# A nanobody against methylated-DNA–protein-cysteine methyltransferase

The target, a methylated-DNA–protein-cysteine methyltransferase from Alphaproteobacteria: MPDVISVETPIGLLFARGSDAITHLGWTKKVKSSPNALLREAQRQIEAYFQGELKRFDLPLLPQGTSFQCQIWQHLKSIPYGNTVSYGALGATLSTSARAIGGACGANPIPLLIPCHRIVGQDGHLTGYSGGNGLQTKKQLLLLEKRYLNNSRSAPTQ

The starting nanobody (VHH), 125 residues long: DVQLVESGGGSVQAGGSLRLSCAASGKTFNIKVMGWFRQAPGKEREGVAAGLVLFPNTYYADSVKGRFTVSLDNAENTVYLQMNSLKPEDTALYYCAAKNSYFGSYLRPEYYDYWGQGTQVTVSS

Here is the predicted structure of the unmutated complex.
């Protein structure tokens, strides 16, 4: 079975699972500790993300899904920190409907690392999120990213 | 640097209420958590309540759950502690504290980076 860790975060207790690549991220109520080097690095990056210190995850991901789902998830990964794209705009890019994009976002097996929180409805309206506390979690992630989008990387000096 | 200034302490009879506030100033951009601690004479400093900046999460010591409410005003960098149904055992010097990390314990004092001077709360029977 793939190794797993849990990470306590402001949006709940997360688990991450994988061996050579991360295959799943979700919410759990039980602390899990069967770590490996990849999962320890994932934890470090997740913690740095919430600290406002990391704007781009650099982790190998292997989400399992249909060819269509994987295509969508790949495009979600390209949405920059602090920015959003509408379901309709991504649908136009991929010659598919906003509803189909929404379905793939709901099936995202690695939320946060595949940033489905950055896809929104027309006019920026939040319409769904399947992790954590639903739309509240999505709103909070976007607020975090907005707060730290333009902070200079001020390393603590001496 | 961060400066924390508490206010709102005082004397009240058992069953009464007080509202503490704590204003943070200085380099507050990186504060992630604000919390309240208390220390009675001859006792160790103990966590009372904490709240997260940017997130709705709150945490309470078992002894104050249902009676105390922590809240944050992110725009003013101010944390509040509403204390209802006060008991003589709530008598203590109350400290505001802040930490630059969402990680680590919220109610253990060793995880906090900045501390106020404290405000006295006295509850008479």
């Amino acid at each position: 079975m793939p190794d797993v860790i849990s990470v306590e975060t402001p949006i709940g207790l997360l688990f991450a699972r994988g061996s050579d690549a991360i295959t799943h991220l979700g919410w759990t109520k039980k602390v899990k500790s069967s770590p490996n080097a990849l999962l320890r690095e994932a934890q470090r990056q997740i913690e740095a993300y919430f600290q406002g210190e990391l704007k781009r995850f650099d982790l190998p991901l292997l989400p399992q899904g249909t060819s269509f789902q994987c295509q969508i998830w790949q495009h979600l990964k390209s949405i920059p920190y602090g920015n959003t794209v509408s379901y309709g705009a991504l649908g136009a890019t991929l010659s598919t409907s906003a509803r189909a994009i929404g379905g793939a976002c709901g099936a995202n097996p690695i939320p946060l690392l595949i940033p489905c929180h950055r896809i929104v409805g027309q006019d920026g309206h939040l319409t769904g999120y399947s992790g954590g506390n639903g739309l509240q979690t999505k709103k909070q992630l976007l607020l975090l990213e907005k707060r730290y989008l333009n902070n200079s990387r001020s390393a603590p000096t001496q | 640097d961060v400066q924390l200034v508490e206010s709102g302490g005082g004397s009240v009879q058992a069953g009464g209420s007080l509202r503490l506030s704590c204003a943070a100033s200085g380099k507050t951009f990186n504060i992630k958590v604000m919390g309240w601690f208390r220390q009675a004479p001859g006792k160790e400093r103990e966590g009372v309540a904490a709240g997260l900046v940017l997130f709705p999460n709150t945490y309470y010591a078992d002894s104050v759950k249902g009676r105390f409410t922590v809240s944050l005003d992110n725009a003013e960098n101010t944390v509040y502690l509403q204390m209802n149904s006060l008991k003589p055992e709530d008598t203590a010097l109350y400290y505001c504290a802040a930490k630059n990390s969402y990680f680590g314990s919220y109610l253990r004092p060793e995880y906090y980076d900045y501390w106020g001077q404290g405000t006295q709360v006295t509850v008479s029977s």

Residues are numbered sequentially along each chain, without an antibody numbering scheme. All structures and binding effects here came from computation, and none was measured.

The site on the target brought together a loop carrying Pro10 and Ile11, a helical stretch with Glu47, Phe50 and Gln51, and another with Gln140, Leu144, Arg147 and Tyr148. In the starting model, the binder's CDR1 lay mainly against Arg147 and Tyr148, CDR2 reached from Pro10 across to Leu144 and Arg147, and CDR3 covered Phe50 and Gln51. Each design was built on the working design, the best up to that point, and compared with it.

## The aromatic contacts and their neighbours

The binder with Phe103Tyr was predicted to be a much weaker hit than the starting design. Phe103, in CDR3, had rested against the target's Glu47, Phe50 and Gln51, whereas the tyrosine version could not be placed reliably on the target. The only addition was a hydroxyl, which suggested that the ring sat where extra length or a polar tip was hard to accommodate.

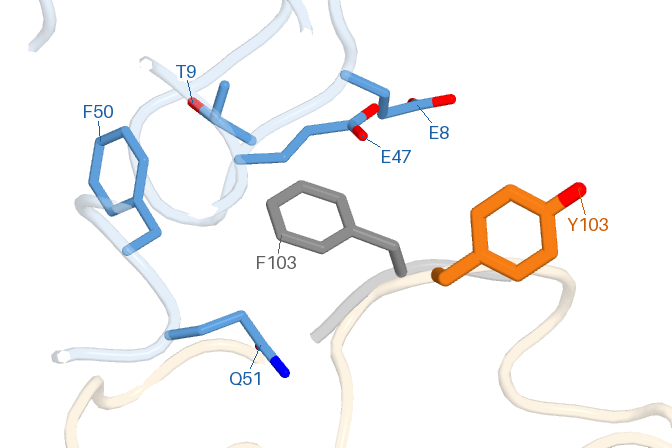
Phe103Tyr laid onto the earlier pose near the target's Glu47, Phe50 and Gln51, with the old side chain gray, the new one orange and target residues blue. Here and below, any dashes link polar atoms that lie close in one sampled model; a bond that most other predictions lack is treated as absent in the text.

For Phe29Asn/Phe55Ser, the direction of predicted binding was sharply downward. In CDR1, Phe29 had touched the target's Arg147, Tyr148 and Asn151, with a backbone hydrogen bond to Arg147. In CDR2, Phe55 had covered the target's Pro10, Ile11, Phe50 and Gln140. No dependable pose emerged with small polar side chains in their place. Lost nonpolar surface was the likely cause, though the two replacements could not be separated.

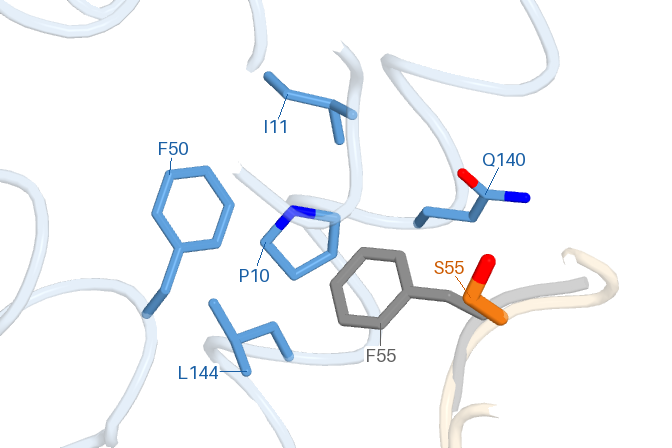
Phe55Ser laid onto the earlier pose, beside the target's Pro10, Ile11, Phe50, Gln140 and Leu144.

With Lys32Arg/Phe103Ile, the binder was expected to bind the target far less readily. Lys32, in CDR1, had lain along the target's Gln51 and hydrogen-bonded to its Tyr148. Arginine kept the charge in a bulkier group, while isoleucine exchanged the flat ring at 103 for a short, branched chain. Either could have spoiled the fit, and the model was too uncertain to show new contacts.

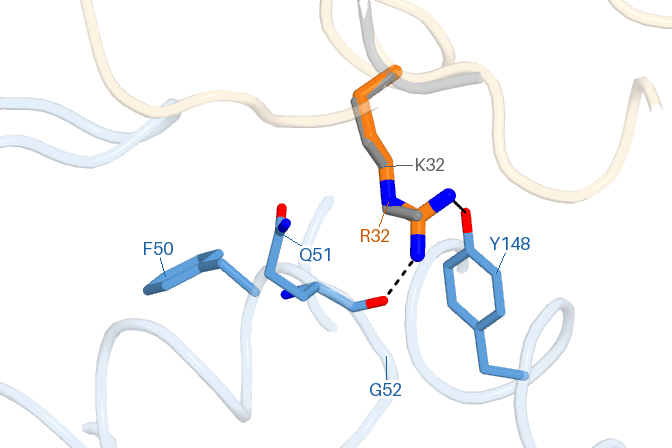
Lys32Arg with the target's Phe50, Gln51, Gly52 and Tyr148.

Leu54Thr/Phe55Gln gave a far weaker predicted hit than the working design. Leu54 had leaned on the target's Leu144 and Arg147, extending the hydrophobic CDR2 surface next to Phe55. With both positions polar, the binder had no convincing placement. Threonine and glutamine were probably poor partners for so much hydrocarbon, since burying them means stripping water from their polar groups.

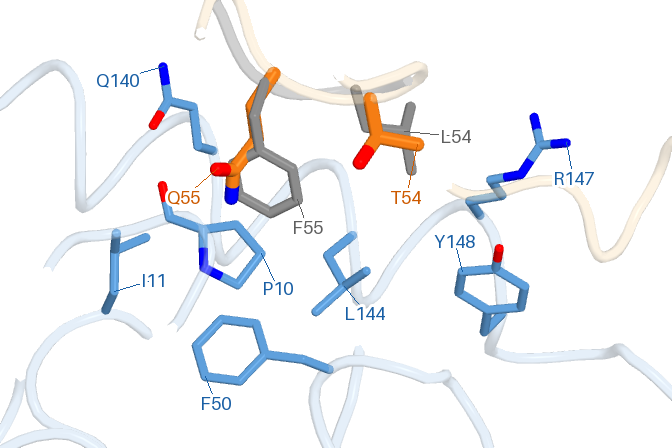
Leu54Thr/Phe55Gln laid onto the earlier pose, with target residues including Pro10, Phe50, Leu144 and Arg147.

## In and around CDR2 and CDR3

For Asp113Asn, modelled binding moved upward, and this became the working design. Neither side chain at this CDR3 position made a lasting contact with the target. Elsewhere, the binder's Phe29 stopped packing against the target's Arg147. Removing a negative charge may have altered the loop's shape or electrostatics, but the contacts did not explain the gain.

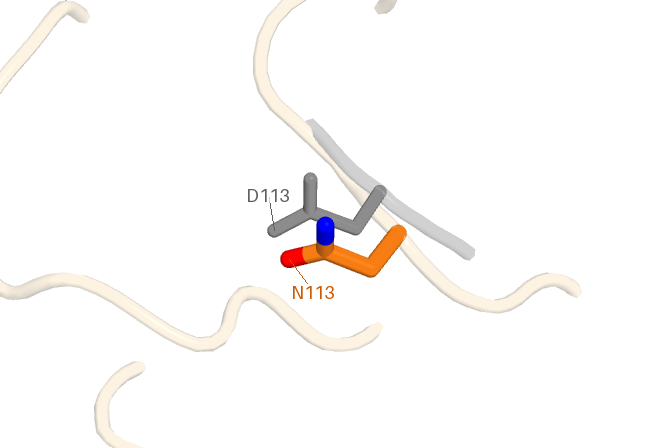
Asp113Asn, with no target residue near enough to be drawn.

Carrying Ile31Val/Phe55Asp, the binder was predicted to engage the target much less readily. Ile31, in CDR1, had no persistent target contact, while Phe55 in the working design touched the target's Leu144 as well as Pro10, Ile11, Phe50 and Gln140. The variant found no trustworthy pose. A carboxylate in that largely nonpolar patch was the more plausible culprit, although it was not tested alone.

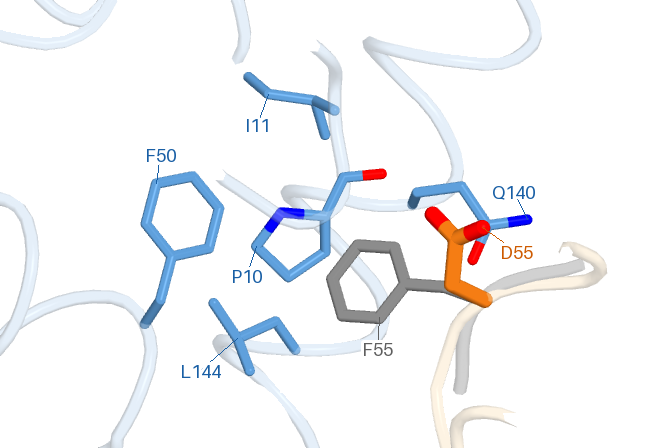
Phe55Asp laid onto the earlier pose, facing the target's Pro10, Ile11, Phe50, Gln140 and Leu144.

The binder with Ile31Leu/Phe103Leu was a much weaker hit in the prediction. Position 31 stayed clear of steady contact. Leu103 still touched the target's Glu47 but no longer its Phe50 or Gln51, and the binder's Asn100 lost its backbone hydrogen bond to Gln51. Leucine apparently could not span the surface that the ring had covered.

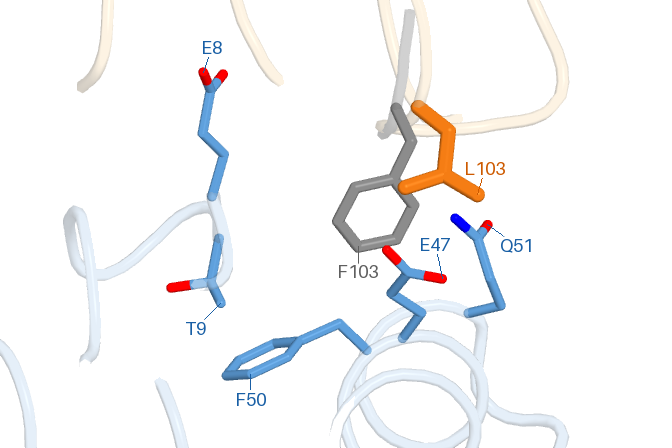
Phe103Leu with the target's Glu8, Thr9, Glu47, Phe50 and Gln51.

Phe55Leu/Ser101Asp sent computed binding steeply downward. Leucine kept position 55 hydrophobic but offered less surface to the patch around the target's Pro10 and Phe50. Aspartate put a charge in CDR3 where Ser101 had only grazed the target's Gln51. The complex could not be modelled with any certainty, and the blame could lie with either replacement.

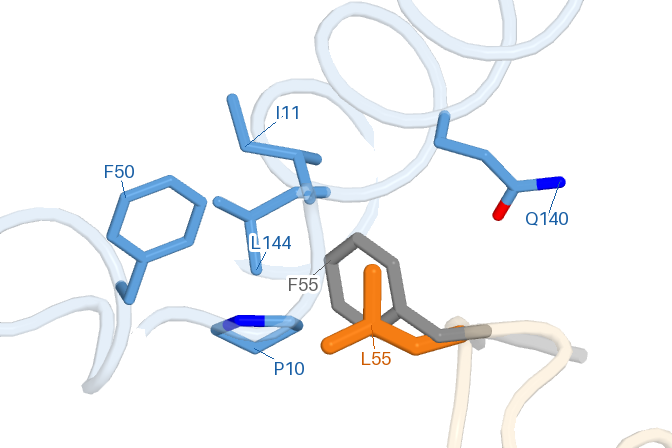
Phe55Leu laid onto the earlier pose, near the target's Pro10, Ile11, Phe50, Gln140 and Leu144.

With Val53Thr, the binder was expected to bind far less readily. Neither residue at this CDR2 position held a contact with the target, and the binder's Phe29 even regained its packing against the target's Arg147, so the contacts did not account for the loss. Threonine is nearly the same shape as valine, with a hydroxyl in place of a methyl. Perhaps that methyl helped support the loop presenting Leu54 and Phe55.

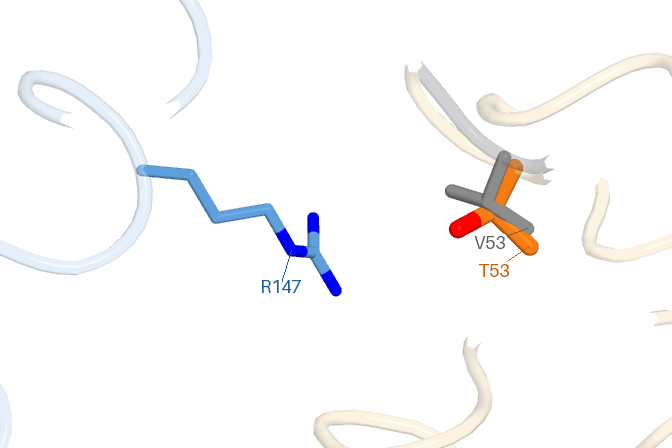
Val53Thr and the target's Arg147.

Leu54Ala/Phe55Gly made a far weaker predicted hit than the working design. The pair removed most of the side-chain surface that had met the target from Pro10 across to Leu144 and Arg147, and no reliable pose remained. Glycine may also have loosened the loop. Trimming these two positions thus fared poorly, as making them polar had.

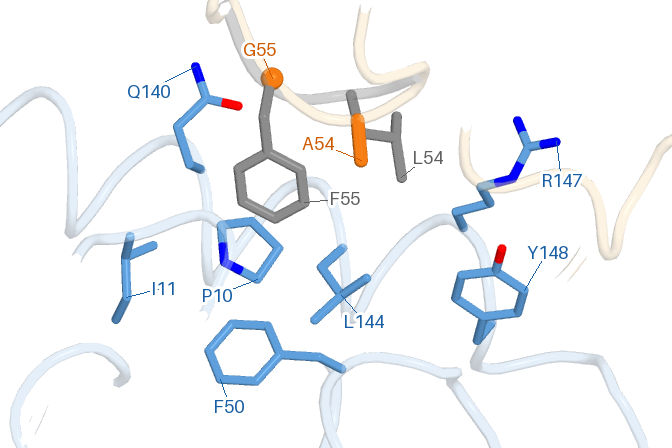
Leu54Ala/Phe55Gly laid onto the earlier pose, with target residues including Pro10, Ile11, Leu144 and Arg147.

## CDR3 against the target's Phe50 and Gln51

For Tyr102Phe/Tyr111Ser, the predicted direction was upward, and both CDR3 replacements joined Asn113 in the working design. Like the tyrosine, Phe102 lay against the target's Pro10 and Phe50 and made a backbone hydrogen bond to its Gln51. Position 111 had no regular contact before or after, and the binder's Lys32 lost its hydrogen bond to the target's Tyr148. Shedding a hydroxyl beside nonpolar residues may have helped, but no new contact explained the gain, and neither replacement could be credited alone.

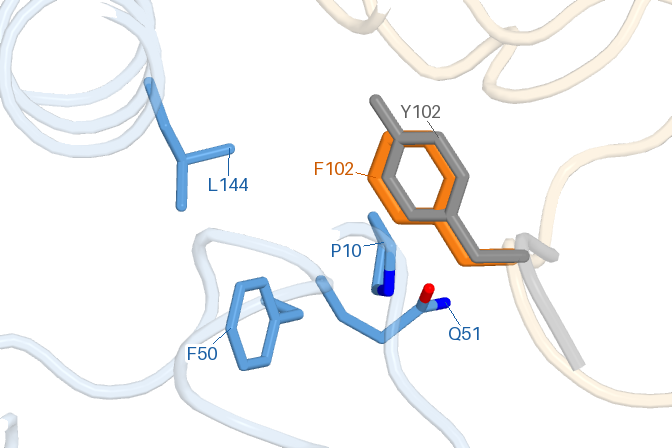
Tyr102Phe with the target's Pro10, Phe50, Gln51 and Leu144.

Given Asn100Asp/Phe103Thr, the binder was predicted to bind much less readily. Asp100 only brushed the target's Gln51, where Asn100 had made a backbone hydrogen bond, and Thr103 retained only the contact with the target's Glu47. The binder's Phe102 also lost its backbone bond to Gln51. A new hydrogen bond from the binder's Ser101 to Gln51 evidently did not compensate.

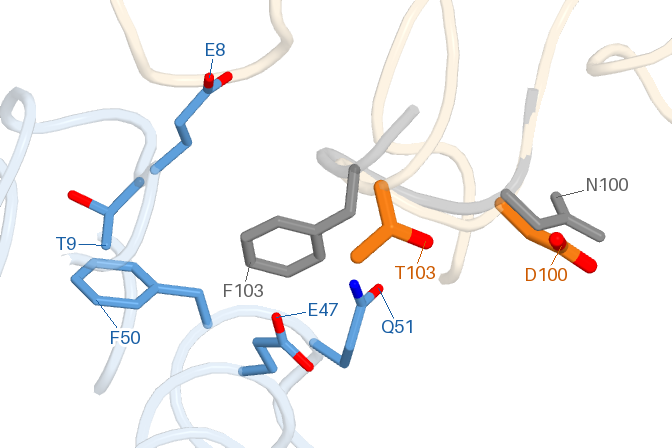
Asn100Asp/Phe103Thr near the target's Glu47, Phe50 and Gln51.

The binder with Phe103Leu alone was a far weaker modelled hit than the working design. As before, leucine kept the target's Glu47 but let go of its Phe50 and Gln51. The binder's Asn100 again lost its backbone bond to Gln51, while Ser101 gained a hydrogen bond there. This isolated the effect of position 103: hydrophobicity was not enough, and the broad, flat ring seemed to help seat the neighbouring backbone.

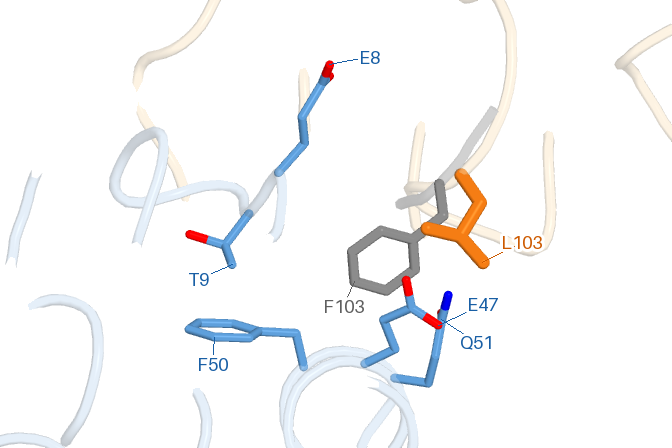
Phe103Leu alongside the target's Glu8, Thr9, Glu47, Phe50 and Gln51.

## CDR1 and the adjoining CDR3 contacts

Thr28Tyr/Lys32Gln took predicted binding sharply downward. Tyr28 made a backbone hydrogen bond to the target's Arg147, which Thr28 had scarcely reached. Gln32 kept the lysine's contact with the target's Gln51 and added a hydrogen bond to the backbone of its Phe50. Other contacts appeared too: the binder's Leu54 with Tyr148, Ser101 with Gln51 and Phe102 with Thr9.

However, the binder's Asn100 and Phe102 both lost their backbone bonds to Gln51, and Phe103 came away from Phe50. The CDR1 replacements seemed to have gained local contacts at the expense of the CDR3 fit.

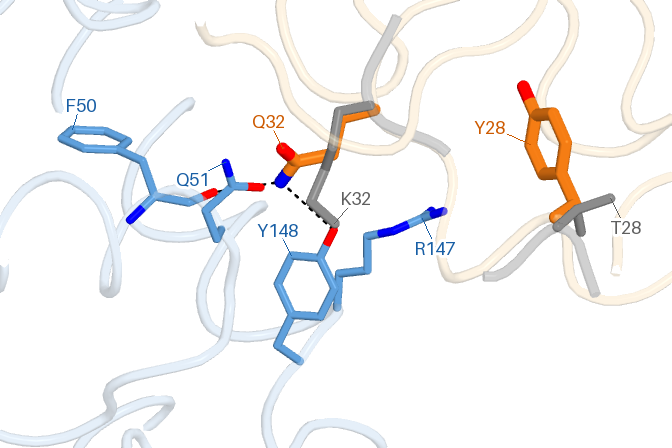
Thr28Tyr/Lys32Gln with the target's Phe50, Gln51, Arg147 and Tyr148.

With Ser101Thr/Phe103Ile, the binder was expected to bind far less readily. Thr101 turned a glancing contact with the target's Gln51 into a hydrogen bond. The binder's Phe29 recovered its packing against the target's Arg147, and Lys32 its bond to Tyr148. Yet Ile103, like leucine and threonine, held only the target's Glu47, and losing the ring's contacts with Phe50 and Gln51 probably outweighed those gains.

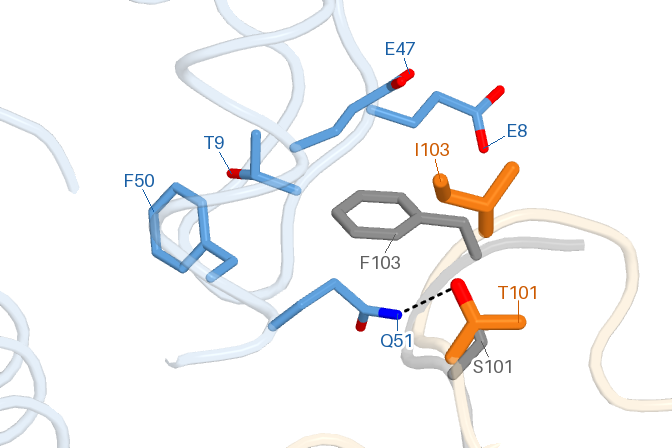
Ser101Thr/Phe103Ile near the target's Glu47, Phe50 and Gln51.

Phe29Leu/Ile31Val gave a stronger predicted hit and was carried forward as the working design. Phe29 had touched the target's Tyr148 and Ala155 and made a backbone hydrogen bond to its Arg147. Leu29 instead nestled against both Arg147 and Tyr148, with its backbone bonded to Tyr148, while the binder's Thr28 took over the bond to Arg147. Val31, like isoleucine, only skimmed those two residues, and the binder's Pro56 lost contact with the target's Gln140. The smaller side chains may have let CDR1 settle more snugly, though their contributions were not separated.

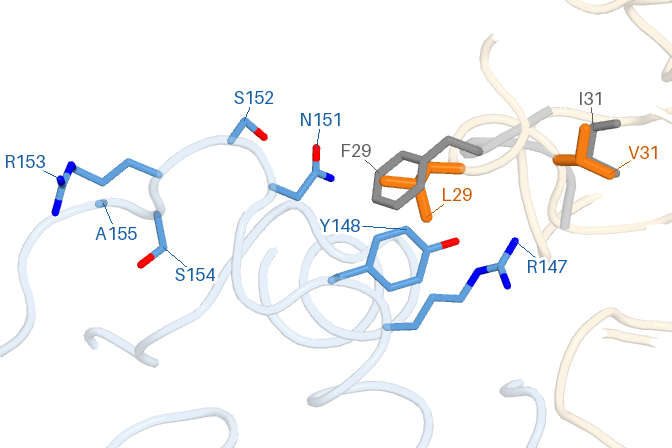
Phe29Leu/Ile31Val with target residues including Arg147, Tyr148, Asn151 and Ala155.

For Ser101Asn/Phe102Leu, computed binding went steeply downward. Asn101 made as little of the target's Gln51 as serine had, and Leu102 kept the contacts with the target's Pro10 and Phe50 and the backbone bond to Gln51. The losses appeared elsewhere, in the backbone bonds from the binder's Leu29 to Tyr148 and from its Asn100 to Gln51. A small shift of the whole binder would fit that pattern, but either replacement could have caused it.

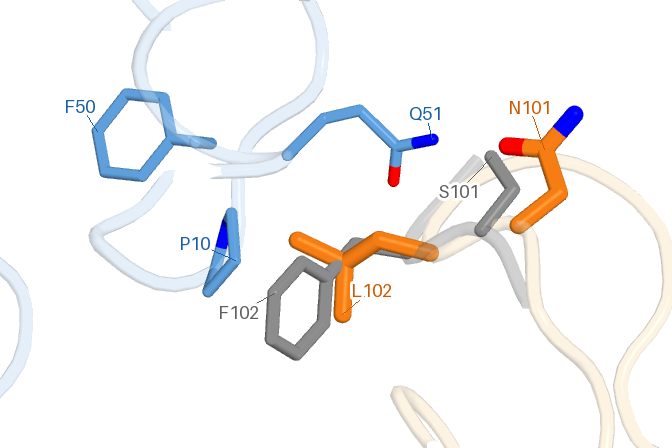
Ser101Asn/Phe102Leu with the target's Pro10, Phe50 and Gln51.

## What the target wants from a binder

The best design overall carried Phe29Leu/Ile31Val/Tyr102Phe/Tyr111Ser/Asp113Asn. It was predicted to bind far better than the starting nanobody, with a confidently modelled interface.

Its sequence: DVQLVESGGGSVQAGGSLRLSCAASGKTLNVKVMGWFRQAPGKEREGVAAGLVLFPNTYYADSVKGRFTVSLDNAENTVYLQMNSLKPEDTALYYCAAKNSFFGSYLRPESYNYWGQGTQVTVSS

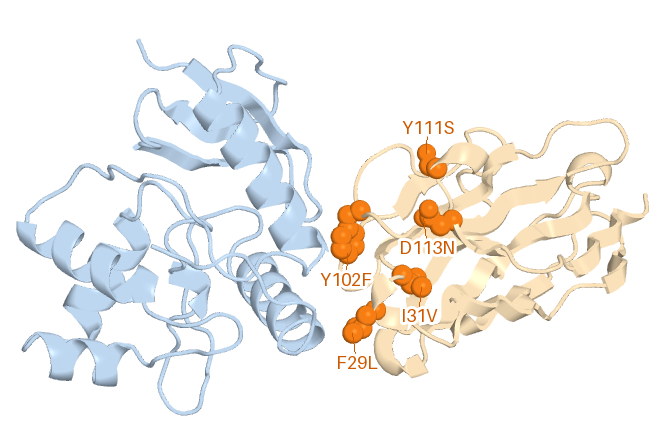
The whole final complex, with the target pale blue, the binder pale orange and the side chains that differ from the start as orange spheres.

The predictions favored a hydrophobic centre, with the binder's Phe55, Phe102 and Phe103 gathered around the target's Pro10 and Phe50. The evidence was firmest at 103, where tyrosine and leucine each did much worse on their own. Every design that replaced Phe55 also fell far behind, though always with a second replacement present. At 102 they favored an aromatic ring, with phenylalanine in the best design. The binder's Leu52 and Leu54 extended this surface over the target's Pro10, Leu144 and Arg147.

Around that centre, the favored arrangement had backbone hydrogen bonds from the binder's Asn100 and Phe102 to the target's Gln51, and from Thr28 and Leu29 to its Arg147 and Tyr148. The binder's Asn57 bonded to the backbone of the target's Pro10, and Lys32 lay against Gln51 and Tyr148. A medium-sized hydrophobic side chain suited binder position 29. Away from direct contact, the predictions preferred valine to threonine at 53 and asparagine to aspartate at 113.

They argued against small, polar or charged side chains at binder positions 54 and 55, against altering the ring at 103, and against gaining peripheral hydrogen bonds at the cost of CDR3's fit against the target's Phe50 and Gln51.